# Swapping residues on a nanobody against Mucin-1

The target is a protein from Actinomycetes annotated as Mucin-1, possibly a single domain of it. The binder is a 126-residue nanobody, numbered sequentially along its chain rather than by an antibody scheme. Every structure and every effect of a swap described here comes from a computer prediction, not from measurement.

Target sequence: MNKIPTLFLRDPDDRKRVLPEANPVCQWVLDGEGTPTRKYDGTCVMLDEDGTWWARREVRPGRTRPPGYQPVMTDEVTGKTVGWEPIGQSSYARYHAEALAGLGEQPRSGTYELIGPKINGNPEGVPGHELVAHAEAERLEVPRDLGGLRAWLLAHPQYEGIVWHHPDGRRAKLKHRDFA

Starting nanobody: QVQLQESGGGLVAAGGSLRLSCAASGNIDNIYAMGWYRQAPGKERELVASIIFPILKHYADSVKGRFTISRDNAKNTVYLAMASLKPEDTAVYYCAAAKATADFEFYGLYPGYDYWGQGTQVTVSS

Backbone model:
């Protein structure tokens, strides 16, 4: 499973919620390891080492792949493919260009969250389009127990959630909506 | 279901060069990232270099400018070219690969590596 694991186990009777039990694969977070950062709610774009920007693109079965498409995975049940397309042909191209123009520094290669007024209904509530490097996401000072994390997220309703980054590459997440 | 075979390790004098290879075999569909880690005796395993499709490369600060990761898609092989080697580069080097699954999520520089090689020793003499 390649999805970032949720810090606490899911409630089998209500998949929107978490139980007060740690997900075993995320115990390292509760042990004080890893760096917590803000999880942004936007769309993923990527800057490669050659200076090319890519946007996430899904392709349904039976549809023609866009030019320059780089497939990552095809779901064997649904036939849907997810992958990368060059940014210039993406529906996000204009908003990416606006965000890029606002950067104060030359961007480093990596993955970014594109956020703003035209991105998924602007859940981040920002007035303009922005690029946030995942490697430079806002670092947080948060508790490391369920009760503390719940209280923290409820007190910060503008935050989608938290992502912990371990130096060895492990990740964990917890979202505001996990406490519905 | 994915087997990773490292090669190219060995003993080299400081300032020298080596090229590590990692060949992927088995069910290699949906591999979206491969990388190199290293572990010196008594130390934690650390990322050295990674490549996320299509060609997003990332390097540890300690090796930037000296090491280059590359991929040969036709051979399902990832390489680590190591130049200007230092004694502190001495370690066992491990190849790793990550597969995409349903609900695949692009986030950060840290893919969840699912498959690991057995490692190859690199020793840099002073």
């Amino acid at each position: 499973m390649n999805k970032i694991p949720t810090l606490f186990l899911r409630d089998p009777d209500d998949r929107k919620r978490v139980l007060p039990e740690a997900n075993p694969v995320c115990q390292w977070v509760l042990d004080g390891e890893g760096t917590p950062t803000r999880k942004y709610d936007g769309t993923c774009v990527m800057l490669d080492e050659d200076g090319t920007w890519w946007a996430r693109r899904e392709v349904r079965p039976g549809r023609t792949r866009p030019p320059g498409y780089q497939p990552v995975m095809t779901d064997e049940v649904t036939g849907k493919t997810v992958g990368w397309e060059p940014i210039g042909q993406s529906s996000y191209a204009r908003y990416h260009a606006e965000a890029l123009a606002g950067l104060g520094e030359q961007p480093r290669s990596g993955t970014y969250e594109l956020i703003g007024p035209k991105i998924n209904g602007n859940p981040e509530g920002v007035p303009g389009h922005e690029l946030v490097a995942h490697a430079e996401a806002e670092r947080l000072e948060v508790p490391r127990d369920l009760g503390g994390l719940r209280a923290w997220l409820l007190a910060h309703p503008q935050y989608e959630g938290i992502v912990w980054h371990h130096p060895d590459g492990r990740r964990a997440k917890l979202k505001h909506r996990d406490f519905a | 279901q994915v087997q990773l075979q490292e090669s190219g390790g060995g003993l080299v004098a400081a300032g020298g060069s080596l090229r590590l290879s990692c060949a992927a075999s088995g069910n290699i569909d949906n591999i979206y990232a491969m990388g190199w880690y290293r572990q010196a005796p008594g130390k934690e395993r650390e990322l050295v270099a990674s490549i996320i499709f299509p060609i997003l490369k990332h390097y540890a600060d300690s090796v930037k400018g000296r090491f280059t990761i590359s991929r040969d898609n036709a051979k399902n092989t990832v390489y680590l070219a190591m130049a200007s080697l230092k004694p502190e580069d001495t370690a066992v080097y491990y190849c790793a690969a990550a597969k995409a699954t349903a609900d695949f999520e692009f986030y950060g520089l840290y893919p969840g590596y699912d498959y690991w090689g057995q490692g190859t020793q690199v020793t840099v003499s002073s």

The starting design meets the target with all three binding loops. In CDR1, N30 rests on target M73, and Y32 on target N2 and V72. In CDR2, P54, L56 and K57 lie against target Q70, M46 and E49, respectively. CDR3 reaches across the target's strands, with E105 forming salt bridges to target K39 and K173, followed by the aromatic pair F106 and Y107.

Each mutant is built on the best design so far, called the baseline, and compared with it.

## 1. F104Q

F104Q is expected to reduce affinity, so the baseline stays. In CDR3, the F104 ring packs against target N2 and V72. Glutamine is polar and flexible, and probably covers the valine less well. The model cannot place this mutant reliably, so its contacts are unknown.

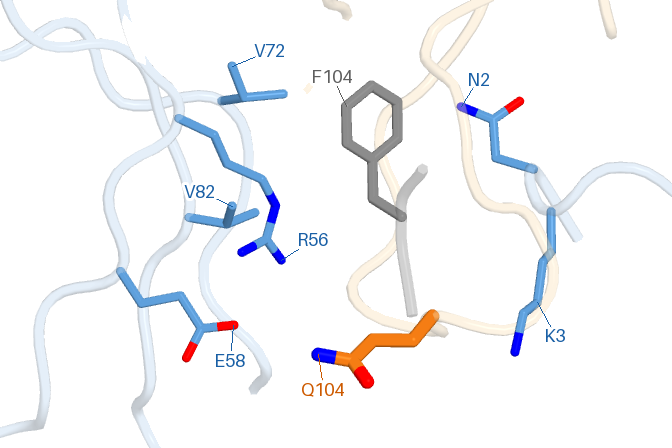
F104Q laid onto the baseline pose near target N2 and V72, with the old side chain gray, the new one orange and target residues blue. Dashes in these pictures mark polar contacts in a single prediction; the text counts only contacts that most of the models share.

## 2. L56T

The L56T mutant ranks lower and is dropped. Leucine at this CDR2 position makes a hydrophobic contact with target M46. Threonine is shorter and carries a hydroxyl, so it may offer the methionine too little nonpolar surface, though no dependable pose confirms this.

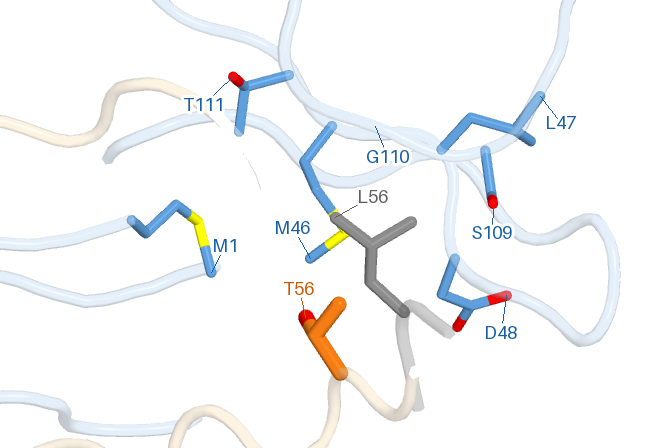
L56T beside target M46, G110 and T111.

## 3. F106N + P111M

With F106N + P111M, the nanobody is far less likely to bind, by the model, and neither swap is kept. In CDR3, F106 nestles among target C44, R56, V72, V82 and W84, whereas P111 only grazes target R171. Putting a small amide in that largely hydrophobic pocket is the likelier culprit, but the swaps come together and the mutant's placement is uncertain.

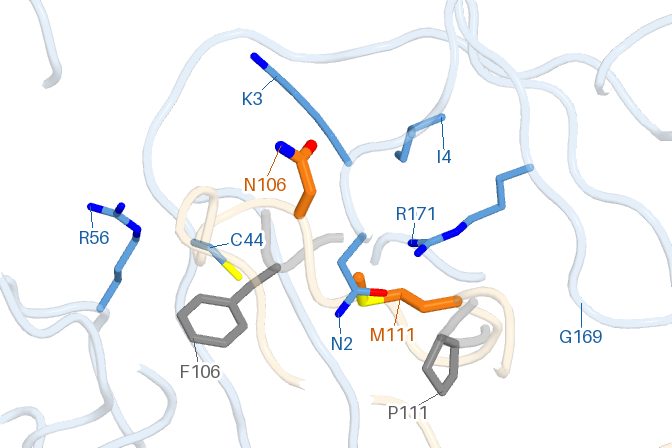
F106N + P111M laid onto the baseline pose, near target C44, R56 and R171.

## 4. Y32H + I55V

Y32H + I55V ranks below the baseline and is set aside. Y32 in CDR1 leans on target N2 and V72, and I55 in CDR2 hardly reaches target D48. Both replacements are smaller and could loosen the packing. With no trustworthy pose, the loss cannot be assigned to either.

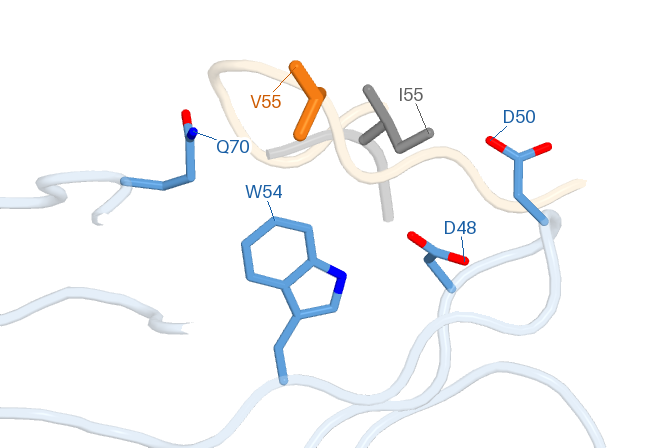
I55V near target D48, W54 and Q70.

## 5. F106H

On its own, F106H is expected to reduce affinity sharply, and it is rejected. Histidine keeps a flat ring, but one smaller and more polar than phenylalanine's. The mutant has no settled pose. Together with mutant 3, the result suggests that the pocket lined by target V72, V82 and W84 needs hydrophobic bulk, and that a ring alone is not enough.

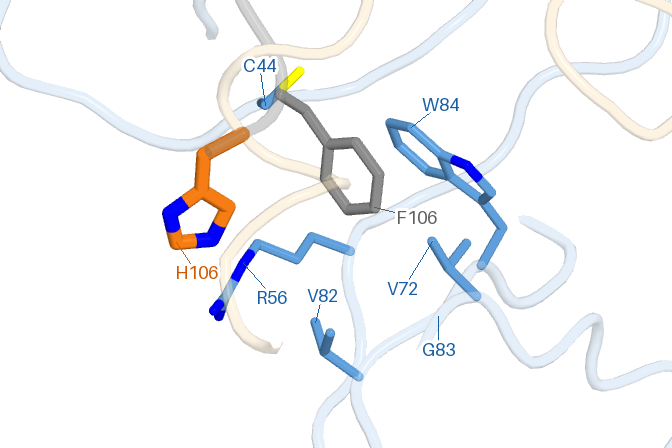
F106H laid onto the baseline pose among target C44, R56, V72, V82 and W84.

## 6. K57T

K57T leaves the ranking about level, so lysine stays. K57 in CDR2 lies against E49 in a target loop, which the shorter threonine only brushes. Elsewhere, binder N30 gains a hydrogen bond to the backbone of target T74. Either these changes offset each other or the lysine contributes little.

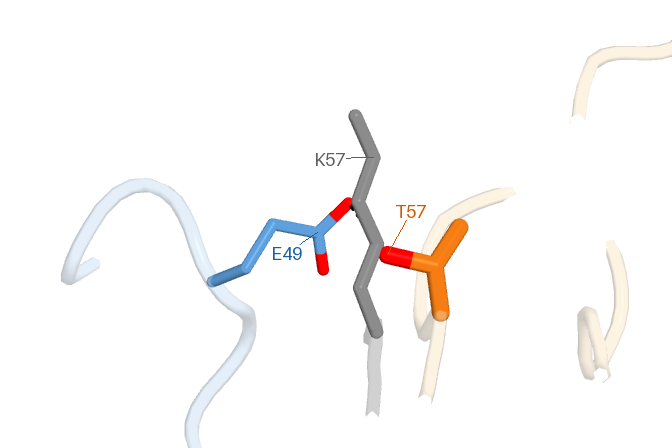
K57T next to target E49.

## 7. Y32Q

The model finds Y32Q less likely to bind, and tyrosine is retained. This swap tests position 32 alone, removing the ring that rests on target N2 and V72. Glutamine's position cannot be resolved, but like histidine in mutant 4, it plausibly lacks the broad packing face that tyrosine provides.

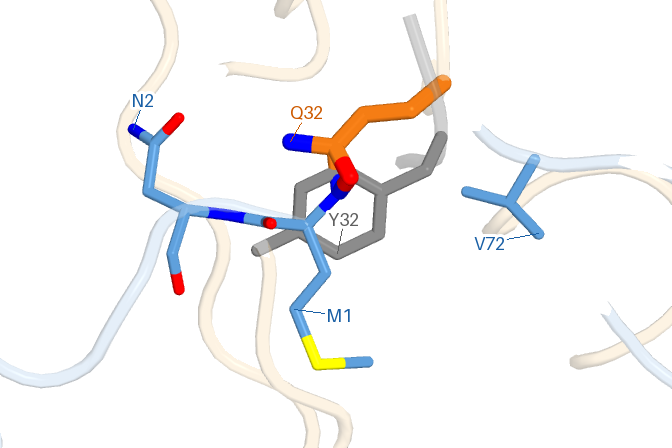
Y32Q near target M1, N2 and V72.

## 8. Y107E

Y107E ranks lower and is not kept. In CDR3, Y107 packs against target I4, H134, V163 and H165, while its backbone hydrogen-bonds to target R171. Glutamate would bring a charge to a partly nonpolar site that suits a ring. That is an inference, as the model does not dock this mutant convincingly.

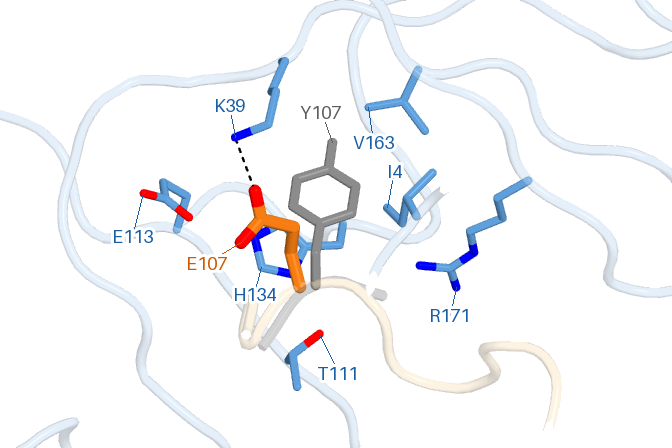
Y107E among target I4, H134, V163 and R171.

## 9. G108A

G108A is expected to leave affinity roughly unchanged, so glycine remains. The backbone of G108 in CDR3 hydrogen-bonds to target T111 and H134. Alanine keeps the T111 bond and adds packing there, but loses the H134 bond, while binder N30 again bonds to target T74. A methyl group seems to fit without any net benefit.

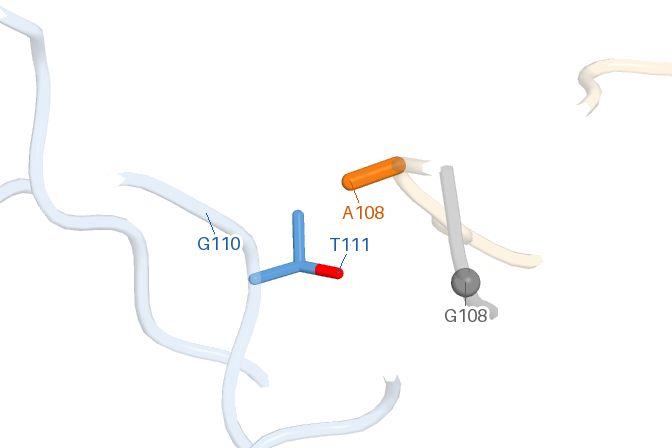
G108A beside target G110 and T111, with the old binder laid onto the new pose.

## 10. D103W + F104N

A drop in predicted affinity follows D103W + F104N, and both are discarded. D103 in CDR3 scarcely meets target K3, and F104 covers target N2 and V72. Losing that ring to an amide echoes mutant 1, but the bulky tryptophan may also interfere. The pose is too uncertain to say more.

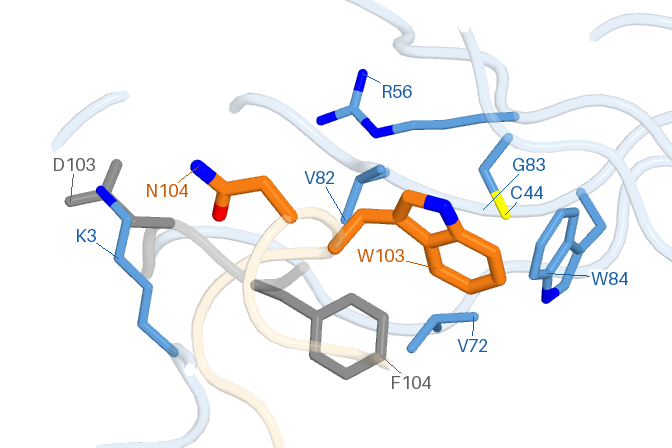
D103W + F104N laid onto the baseline pose, near target K3, R56 and V72.

## 11. Y107N

Y107N is less likely to bind, by the model, and the baseline holds. It too lacks a reliable pose. Because neutral asparagine fares poorly, as glutamate did, charge alone is unlikely to explain mutant 8. The shared problem is probably the loss of tyrosine's packing against target I4, H134, V163 and H165.

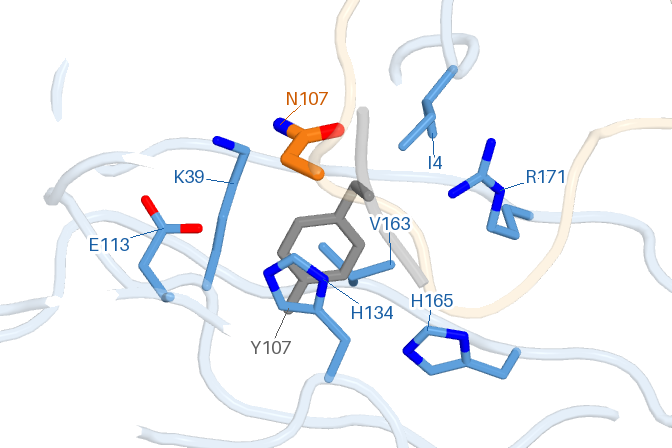
Y107N among target I4, H134, V163 and H165.

## 12. P54I

P54I is expected to enhance affinity greatly and becomes the new baseline. Proline in CDR2 touched target Q70, whereas isoleucine packs against target V72, a good hydrophobic match. Neighboring binder F53 now meets target W84 and T111, and binder N30 bonds to the backbone of target T74, although binder Y110 loses its backbone bond to target R171. Removing proline's constraint may also help CDR2 settle onto the strands.

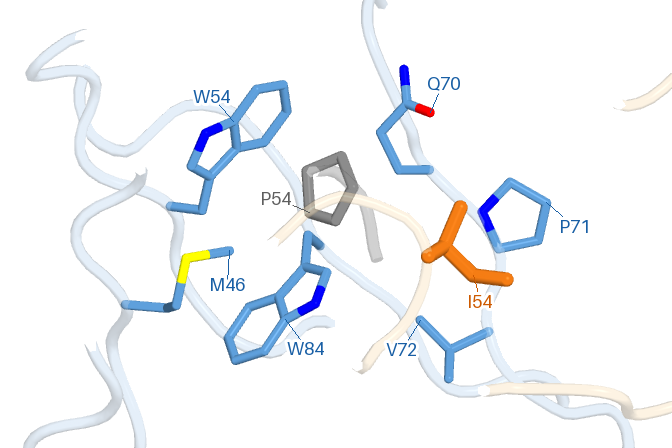
P54I near target Q70, V72 and W84.

## 13. A100G + Y110R

A100G + Y110R ranks higher, and both CDR3 swaps are carried forward. A100 packed on target M73, which glycine only skims. Y110 hardly reached target G169, but arginine packs against target D168, hydrogen-bonds to that residue's backbone, and uses its own backbone to bond to target R171. A long, positive side chain plausibly suits this acidic spot.

Binder Y32, F53 and L109 gain packing on target M73, V72 and A135, respectively. Against that, binder D103 loses a salt bridge to target K3, F104 leaves target V72, and Y107 gives up its bond to target R171. Neither swap can be credited alone.

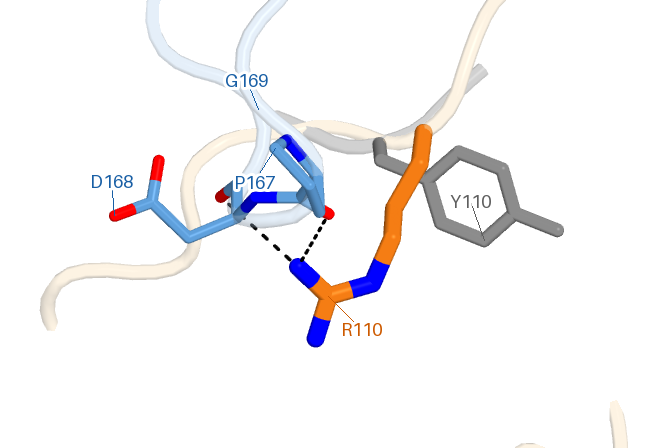
Y110R beside target P167, D168 and G169.

## 14. F104Y + Y107R

F104Y + Y107R is expected to reduce affinity and goes no further. F104 has no steady contact in this baseline, and tyrosine there only brushes target R56. Y107 packs on target I4, H134, H165 and R171, of which arginine retains just H134. Binder L109 picks up target H165, but R110 loses its bond to target D168 and E105 its packing on target I4. The thinner packing at 107 is a plausible cause, though not an isolated one.

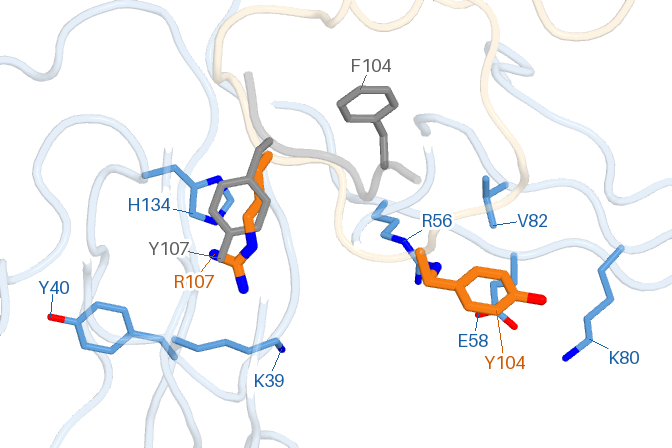
F104Y + Y107R near target K39, R56 and H134.

## 15. G112P

By the model, G112P is more likely to bind, and it joins the baseline. Glycine, late in CDR3, makes only glancing contact with target D168 and G169. Proline packs against target G169. Its ring supplies surface that glycine lacks, and may also stiffen the loop near binder R110.

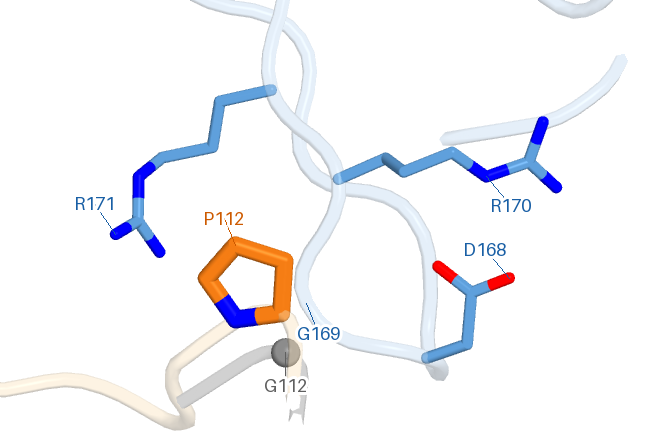
G112P near target D168, G169 and R171.

## 16. G100A + Y107F

G100A + Y107F ranks far lower, so neither is adopted. Alanine regains its packing on target M73, while binder Y32 loses its own. F107 holds target H134 and H165 and gains a backbone bond to target R171, but misses target I4. Binder F104 returns to target V72 as F53 leaves it, and R110 loses its bond to target R171. The added methyl may displace Y32, or the missing hydroxyl may matter; this pair cannot separate the two.

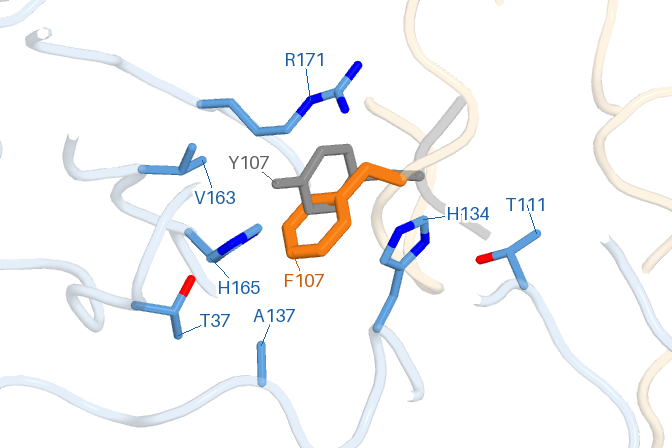
Y107F among target H134, V163, H165 and R171.

## 17. I54F + R110Y

Predicted affinity falls steeply with I54F + R110Y, and the baseline is unchanged. Where I54 packed on target V72, phenylalanine only grazes target P71 and V72, perhaps being too bulky. Tyrosine at 110 forfeits arginine's bonds to target D168 and R171. Binder F53 also loses a backbone bond to target W84, I55 loses its packing there, and Y32 shifts from target M73 to V72. Both loops are disturbed, so either swap could be responsible.

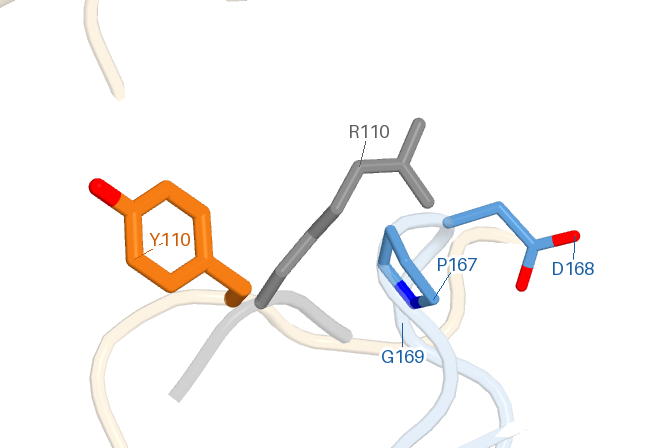
R110Y beside target P167, D168 and G169.

## 18. D29L

D29L ranks about the same as the baseline and is not taken up. D29 in CDR1 sits near the like charge of target E76. Leucine removes that pairing and packs on the glutamate, while binder P112 gains contact with target R170. These apparently favorable contacts do not explain the flat result.

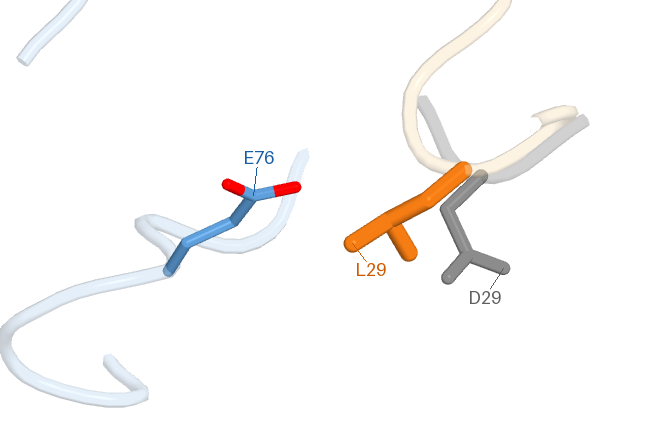
D29L next to target E76.

## The final design

The best design is mutant 15, carrying P54I + A100G + Y110R + G112P. It ranks far higher than the start, and the model is confident in its interface.

Final nanobody: QVQLQESGGGLVAAGGSLRLSCAASGNIDNIYAMGWYRQAPGKERELVASIIFIILKHYADSVKGRFTISRDNAKNTVYLAMASLKPEDTAVYYCAAAKGTADFEFYGLRPPYDYWGQGTQVTVSS

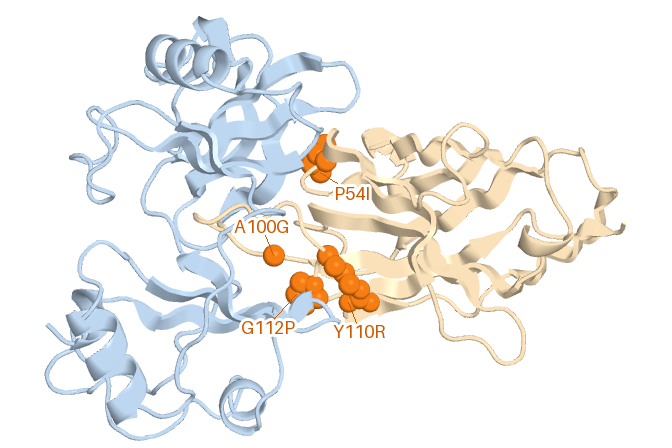
The final complex, with the target pale blue, the binder pale orange and side chains that differ from the start as orange spheres.

## What this target wants

The predictions favor a hydrophobic center. Binder F106 fills the pocket around target V72, V82 and W84, and Y107 lies against target I4, H134 and H165. In CDR2, isoleucine at 54 gives the largest predicted gain, packing on target V72, with F53, I55 and L56 covering the patch around target W84 and M46. Y32 is best kept, as is F104, although its side chain was tested alone only in the starting pose.

Around that center, the favored design pairs binder E105 with target K39 and K173, reaches target D168 with R110, and sets P112 against target G169. Arginine at 110 and glycine at 100 are supported only as a pair, since each was reverted alongside another swap.

The predictions disfavor smaller or more polar replacements at binder positions 32, 56, 104 and 107, and above all at 106. Phenylalanine at 54 or 107 also warrants caution, though neither was tested alone. The swaps tried at 29, 57 and 108 make little predicted difference.